Minibinder variants against a blue copper domain protein

The starting design is a 63-residue minibinder that lays two helices across the surface loops of its target, a blue (type 1) copper domain-containing protein from Alphaproteobacteria. All structures and outcomes here are computed predictions, plausible but untested by experiment.

Target sequence: MLLVAAAELAGAAATHRIVQKGRAFGVGEIAINRGDTLLFTNEDEFLHQIYVASGGMTFDSNEQPPGQTIDVHFPSSGAFTVRCHIHPKMLLTVHVQ

Starting binder sequence: MSVEEKVKIIRKANREVLVGLLDEVDKLAPGEKDEEIADKIENILDKILYETWLELEKIVEAQ

Predicted starting complex, target first:
């Protein structure tokens, strides 16, 4: 019982929230574990469109209107760059351990 | 070609034009005092992009 519970807690996935506001992700980088989820919420009053084209991953949210949350899962350990197609200065480096 | 497919093409073109304009605003405002003006112009461009996207959605939804 305790070994199973300890293993489940050690392997439990976490969710990390990233808020898009002011044409920014709020942080320049974040470290997460394999299996974790990033939740991107658009709190601006205009469109974003987040994408990843690095680390062997291809992802595009399409248009993300105000209030929409996008779930992102990373396929492997490594470094990934999240960008916006609309606002090229927006960049978040994700380190997956 | 369906209306939905035509609208997707127009949206992509609209986004590409407005992203290009946002990029040009960046180039024209390299100094700190120019950043406020650049932000105002970017707010206008972002508003145009979103409002155009919303109106294009209405056209698709009316089909």
């Amino acid at each position: 019982m305790l070994l199973v519970a300890a293993a489940e807690l050690a392997g439990a996935a976490a969710t990390h929230r990233i808020v898009q506001k002011g044409r920014a992700f709020g942080v320049g980088e974040i470290a997460i574990n394999r299996g974790d989820t990033l939740l991107f919420t658009n709190e601006d009053e205009f469109l974003h469109q987040i994408y990843v084209a690095s680390g062997g991953m291809t992802f595009d949210s399409n248009e993300q209107p105000p209030g929409q949350t996008i779930d992102v899962h990373f396929p492997s350990s490594g470094a990934f760059t999240v960008r916006c197609h609309i606002h090229p200065k927006m960049l978040l480096t994700v380190h997956v351990q | 070609m369906s209306v939905e497919e035509k609208v997707k093409i127009i949206r992509k073109a609209n986004r590409e034009v407005l992203v290009g304009l946002l990029d040009e605003v960046d180039k024209l405002a390299p100094g700190e005092k120019d950043e406020e003006i650049a932000d105002k112009i970017e707010n206008i461009l972002d508003k145009i992009l979103y409002e155009t996207w919303l109106e294009l959605e209405k056209i698709v939804e009316a089909q």

On the binder's helix 1, R15 hydrogen-bonds to target Q49, R15 and V19 rest against target I86, and D26 forms a salt bridge with target K89. On helix 2, E42, N43 and D46 gather around target R23, while L49, Y50 and W53 cover a largely nonpolar patch that includes target F46, L47 and I86.

Each trial mutates the template, meaning the best design so far, and is compared with it. Target residues are always labelled as such; all others belong to the binder.

Trial 1 makes E42N on helix 2, where the glutamate has a backbone hydrogen bond with target R23. After this mutation, the binder is predicted to bind as before, and the template stays. N42 keeps the bond, which probably depends little on the side chain.

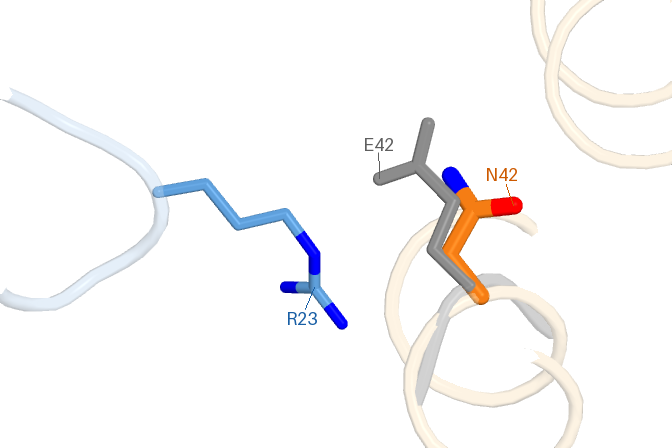
E42N beside target R23, with the old side chain gray, the new one orange and the target's residues blue. Each close-up shows one of several predicted models, with close polar atoms joined by dashes; the description keeps to bonds found in a majority of the models.

Trial 2 makes R11V on helix 1, where the arginine only grazes target E63. Predicted affinity is flat, and the mutation is not kept. V11 has no lasting target contact. Elsewhere, D23 meets target P88 and E42 gains a salt bridge with target R23, without evident net benefit.

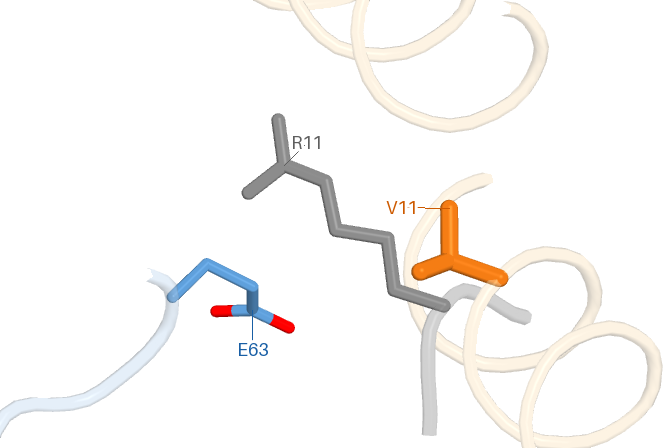
R11V shown with target E63.

Trial 3 combines L22D/D39K/D46E. L22 on helix 1 brushes target I86 and H87, and D39 on helix 2 brushes target R23. D46 forms a salt bridge with target R23, lies against target F46 and H87, and hydrogen-bonds to that histidine. The variant is expected to bind less tightly than the template and is dropped.

E46 keeps the ring contacts and hydrogen bond but loses the salt bridge, D22 makes no stable contact, and K39 remains marginal. L49 also leaves target I86. New salt bridges from E42 to target R23 and from K47 to target E45 apparently do not compensate. Glutamate may be too long for position 46, though the mutations cannot be judged separately.

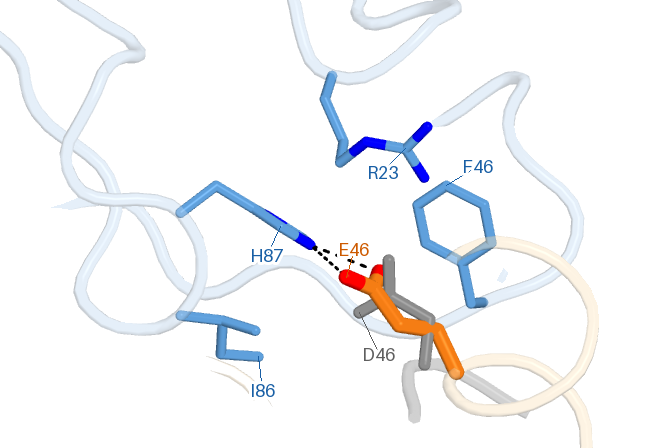
D46E among target R23, F46, I86 and H87.

Trial 4 makes R11K, again replacing the arginine that grazes target E63. The model predicts an improvement, and this variant becomes the template. K11 keeps the positive charge and the same faint touch, so the contacts do not explain the gain.

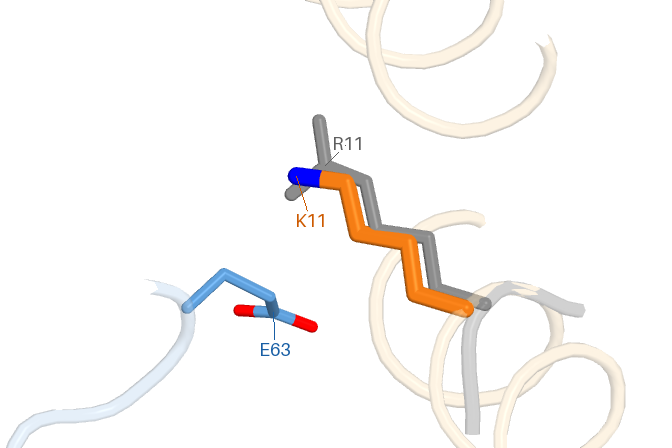
R11K shown with target E63.

Trial 5 makes L22F, where the leucine lightly touches target I86 and H87. The computed affinity about equals that of the template, which keeps L22. F22 settles against target H87, suggesting room for a ring but little reward for it.

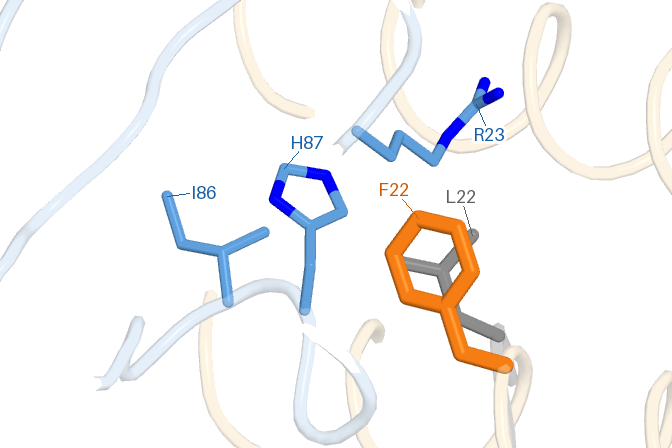
L22F with target R23, I86 and H87.

Trial 6 makes V19M on helix 1, where the valine rests against target I86. The binder is predicted to bind more loosely afterward, so V19 stays. M19 only skims target H85, I86 and P88. A compact, branched side chain probably fits this spot better than a long, flexible one.

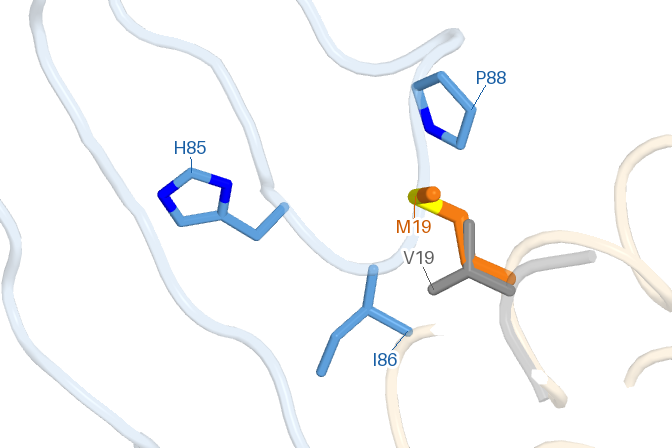
V19M with target H85, I86 and P88.

Trial 7 makes D39Q, replacing an aspartate that in the current template forms a salt bridge with target R23. Predicted affinity holds level, and the template is unchanged. Q39 makes only glancing contact with that arginine. The bridge may be dispensable because other helix 2 residues also engage it.

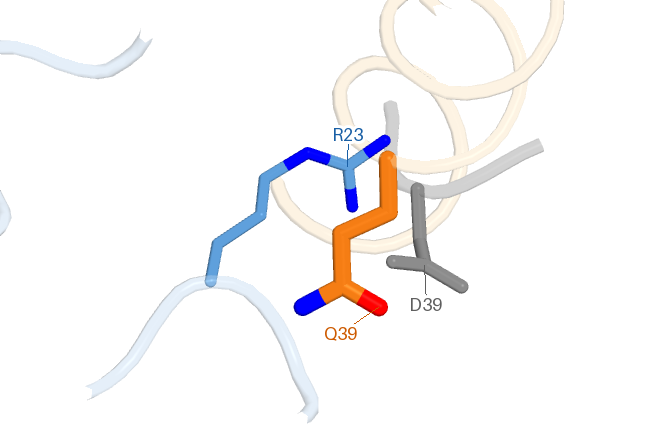
D39Q beside target R23.

Trial 8 makes L49Y on helix 2, where the leucine lies against target I86. This variant is expected to bind more tightly, and the template now carries R11K/L49Y. Y49 contacts target L47 instead, while L18 gains contact with target I86 and V19 with target P88. E42 trades its backbone hydrogen bond with target R23 for a salt bridge. The benefit may come from this wider resettling as much as from the ring itself.

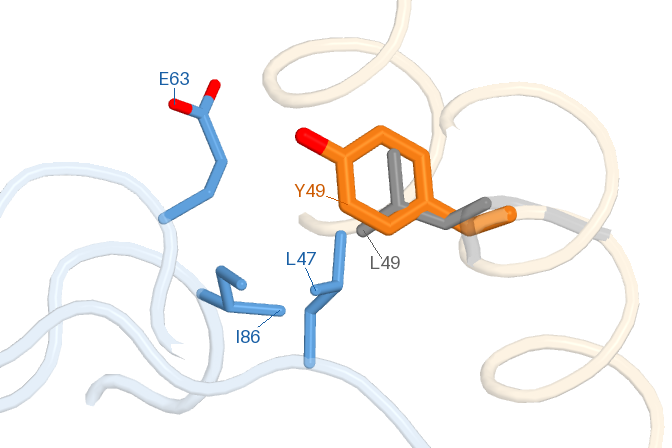
L49Y with target L47, E63 and I86.

Trial 9 combines L18H/E42N/Y49L. L18 on helix 1 touches target I86, E42 pairs with target R23, and Y49 rests on target L47. The prediction is essentially no change, so the template stands. H18 and L49 both contact target I86, while N42 hardly reaches target R23. Since leucine alone at 49 is less favored than tyrosine in trial 8, the other mutations may offset its return.

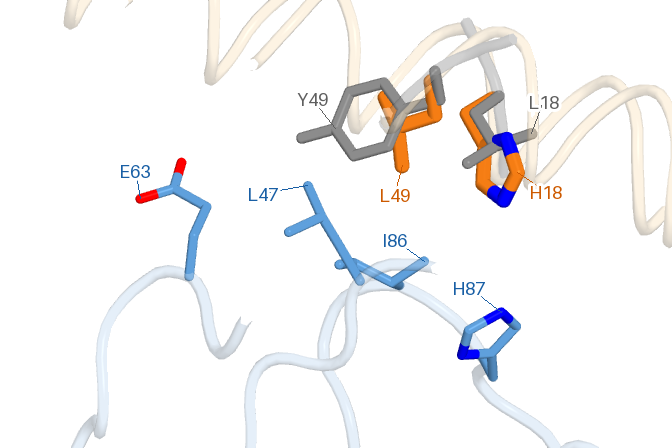
Y49L and L18H with target L47, E63, I86 and H87.

Trial 10 makes D46W, replacing the aspartate that bridges to target R23, contacts target F46 and hydrogen-bonds to target H87. The computed affinity trails the template's by a wide margin, and the variant is dropped. The model cannot place this binder reliably, so its contacts are unknown. Putting a bulky, neutral ring in place of a small acid plausibly disrupts both charge pairing and fit.

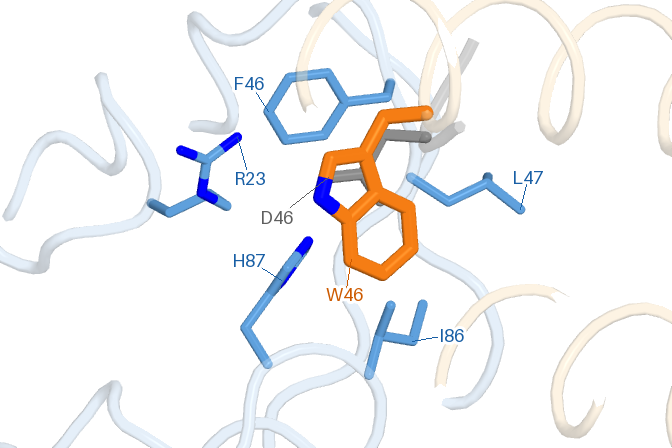
D46W with target R23, F46, L47, I86 and H87.

Trial 11 makes E57S at a helix 2 position with no regular target contact. The binder is predicted to bind as it did, and E57 is retained. S57 also stays off the interface, which probably accounts for the indifference.

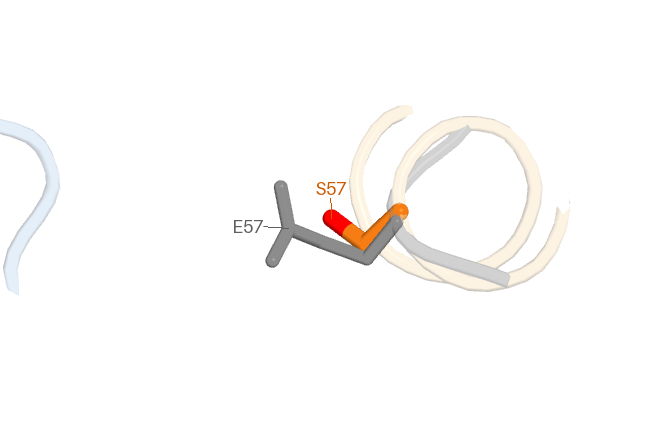
E57S, with no target residue near enough to draw.

Trial 12 combines L22Y/D46S/Y50I. L22 brushes target I86 and H87, D46 engages target R23, F46 and H87, and Y50 covers target F46, L47 and P66. Predicted affinity is sharply down, and none of these is kept.

Y22 lies against target I86 and H87 and hydrogen-bonds to the latter, and I50 keeps the tyrosine's partners. S46, however, retains only target F46, and L18 loses target I86. Losing the aspartate's polar bonds is a likely cause, although the smaller side chain at 50 may contribute.

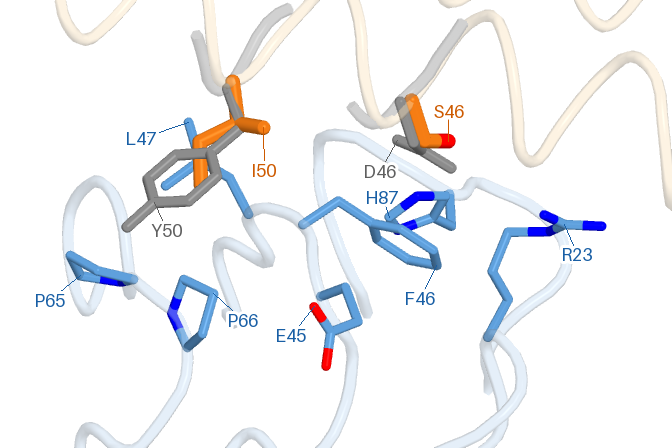
Y50I and D46S with target R23, E45, F46, L47, P65, P66 and H87.

Trial 13 combines D39N/E42Y/D46R. Each original acid forms a salt bridge with target R23; D39 adds a backbone hydrogen bond to it, and D46 also engages target F46 and H87. The variant is expected to bind far less tightly than the template and is set aside.

N39 and Y42 disengage. R46 still touches both target rings, but loses the hydrogen bond and brings a positive charge close to target R23. Helix 1 loses contacts too, including the bridge from D26 to target K89. Replacing an acidic cluster with a repelling charge probably unsettles the whole interface.

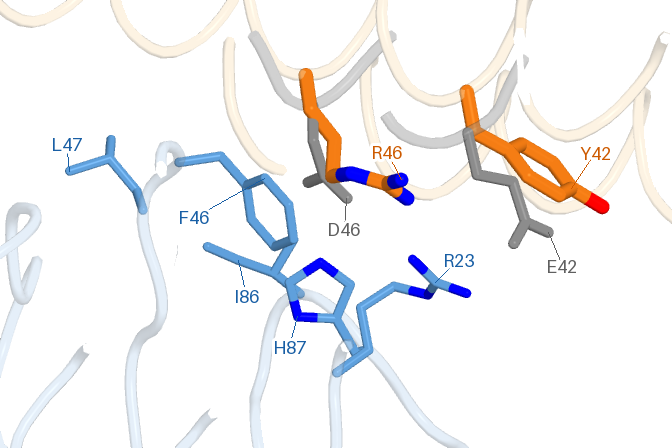
D46R and E42Y with target R23, F46, L47, I86 and H87.

Trial 14 combines L18H/E42L/N43D. L18 contacts target I86, while E42 has a salt bridge and N43 a hydrogen bond with target R23. Modelled binding shows no real change, and the template stays. D43 now supplies a salt bridge and L42 lies along the same arginine. H18 only grazes target I86, which Y49 picks up. The negative charge seems able to move between neighboring positions while D46 is present.

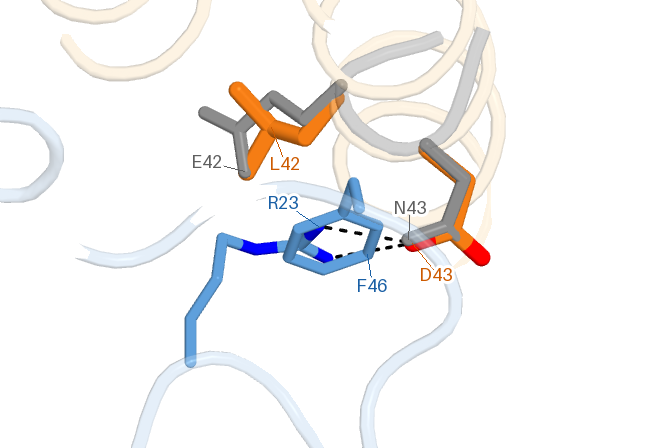
N43D and E42L with target R23 and F46.

Trial 15 combines V17I/A29F/W53Y. V17 on helix 1 and A29 in the connecting loop have no persistent target contact, whereas W53 on helix 2 covers target L47, E63 and P65. Expected affinity roughly matches the template's, and the set is not adopted. I17 and F29 remain off the interface. Y53 keeps target L47 and E63 but loses target P65, and Y49 gains target I86. A smaller aromatic ring appears adequate in this combination.

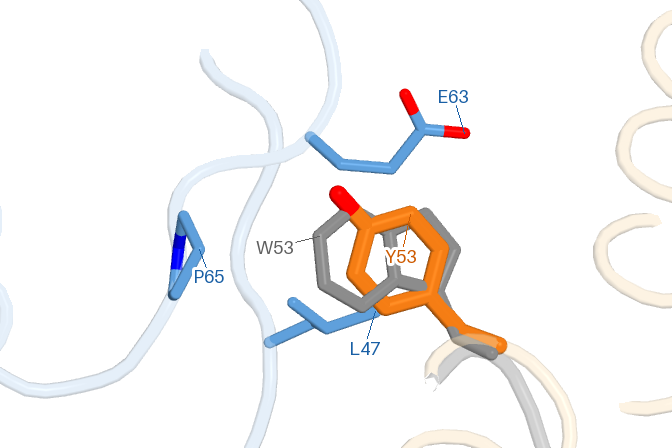
W53Y with target L47, E63 and P65.

Trial 16 combines L18H/A29F/Y49L. L18 rests on target I86, A29 has no stable target partner, and Y49 meets target L47. After these mutations, the binder is predicted to bind tighter, and it becomes the template, with K11 retained and leucine restored at 49.

H18 and L49 contact target I86, while F29 makes no lasting target contact. The trial 9 variant differs only in having A29 and N42, so the advantage could reflect the phenylalanine, the retained E42, or both. The contacts do not settle which.

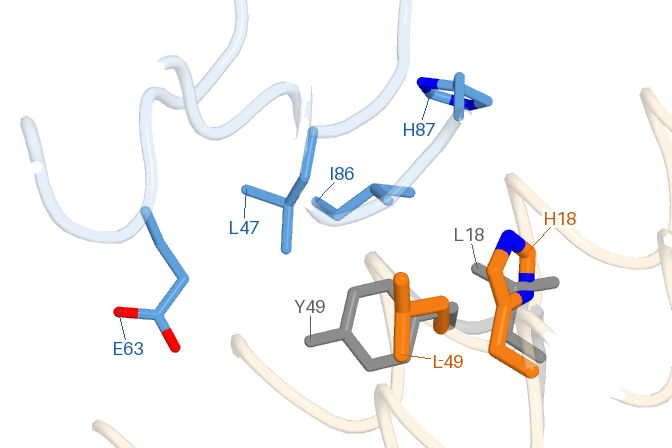
Y49L and L18H with target L47, E63, I86 and H87.

Trial 17 combines D39P/L49F/Y50N. D39 pairs with target R23, L49 touches target I86, and Y50 spans target F46, L47 and P66. Predicted affinity falls steeply, and the template stands.

P39 has a backbone hydrogen bond with target R23 in place of the salt bridge, and F49 reaches target L47 and I86. N50 keeps target F46 and hydrogen-bonds to the backbone of target L47, but no longer covers that leucine or target P66. Reduced nonpolar coverage is a plausible cause, and proline may also disturb helix 2; neither effect is isolated.

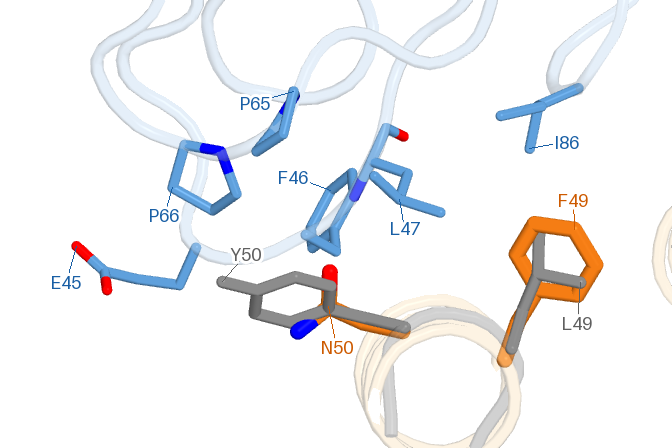
Y50N and L49F with target E45, F46, L47, P65, P66 and I86.

Trial 18 makes D46W on the current template, where the aspartate still engages target R23, F46 and H87. The variant is expected to bind much less tightly and is discarded. W46 lies against the same residues without the salt bridge or hydrogen bond. N43 also loses its bond to target R23, and V19 leaves target P88. Bulk apparently cannot replace the polar pairing here.

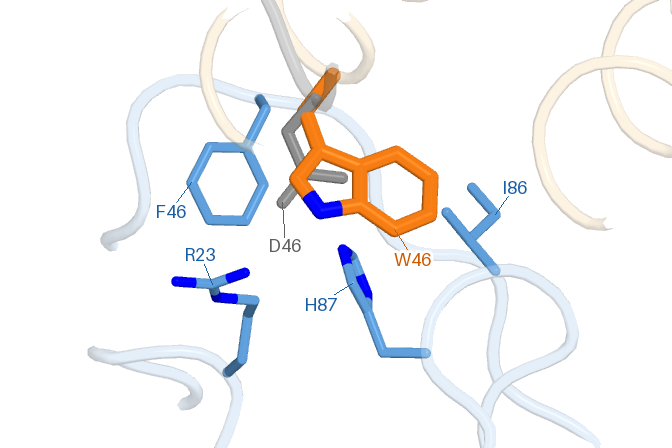
D46W with target R23, F46, I86 and H87.

Trial 19 makes G31S in the binder's loop, where the glycine has no sustained target contact. No change in binding is predicted, and G31 stays. S31 is likewise off the interface, and the loop seems to tolerate a small side chain.

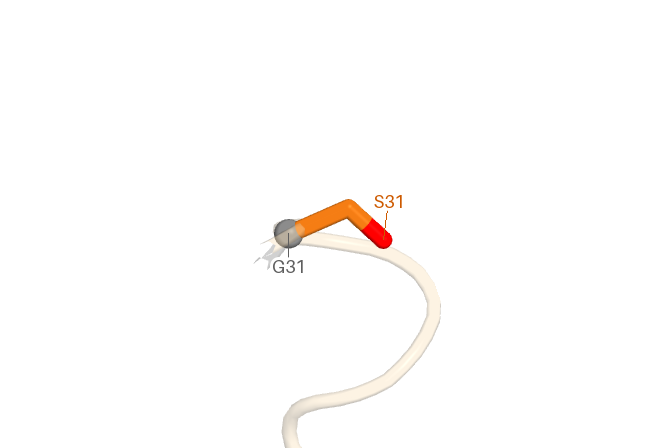
G31S, with no target residue near enough to draw.

The best design overall is the trial 16 variant. It differs from the start by R11K/L18H/A29F and is predicted to bind far better, although only H18 among these makes firm target contact.

Final binder sequence: MSVEEKVKIIKKANREVHVGLLDEVDKLFPGEKDEEIADKIENILDKILYETWLELEKIVEAQ

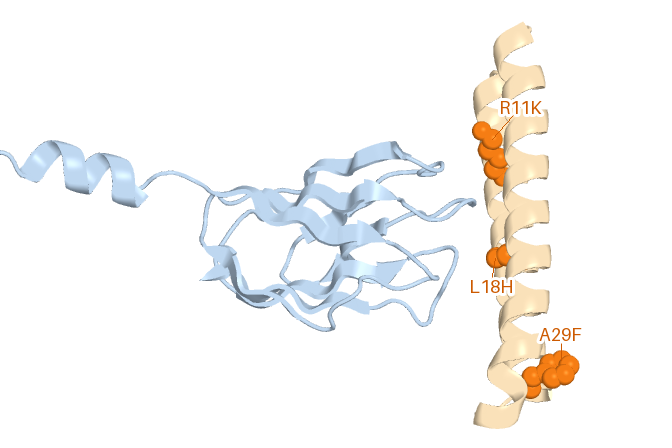
The final complex, with the target pale blue, the binder pale orange and the side chains that differ from the start as orange spheres.

Against this target, the predictions most clearly favor aspartate at binder position 46, where a short acid can pair with target R23 and hydrogen-bond to target H87. Every variant that replaces it fares worse, including one with glutamate. D39, E42 and N43 also engage target R23 but tolerate substitution. Next to this polar cluster, the predictions favor nonpolar coverage: leucine or tyrosine at 49, depending on the surrounding sequence, tyrosine at 50 over target F46, L47 and P66, and an aromatic ring at 53.

On helix 1, the favored design has compact V19 and H18 against target I86 and a nonpolar residue at 22 beside target H87. It also keeps R15 bonded to target Q49 and D26 to target K89, though neither position is varied. Lysine is preferred at 11 for reasons the contacts leave open. The predictions argue against a bulky or positive residue at 46, methionine at 19 and, less certainly, a smaller, nonaromatic residue at 50.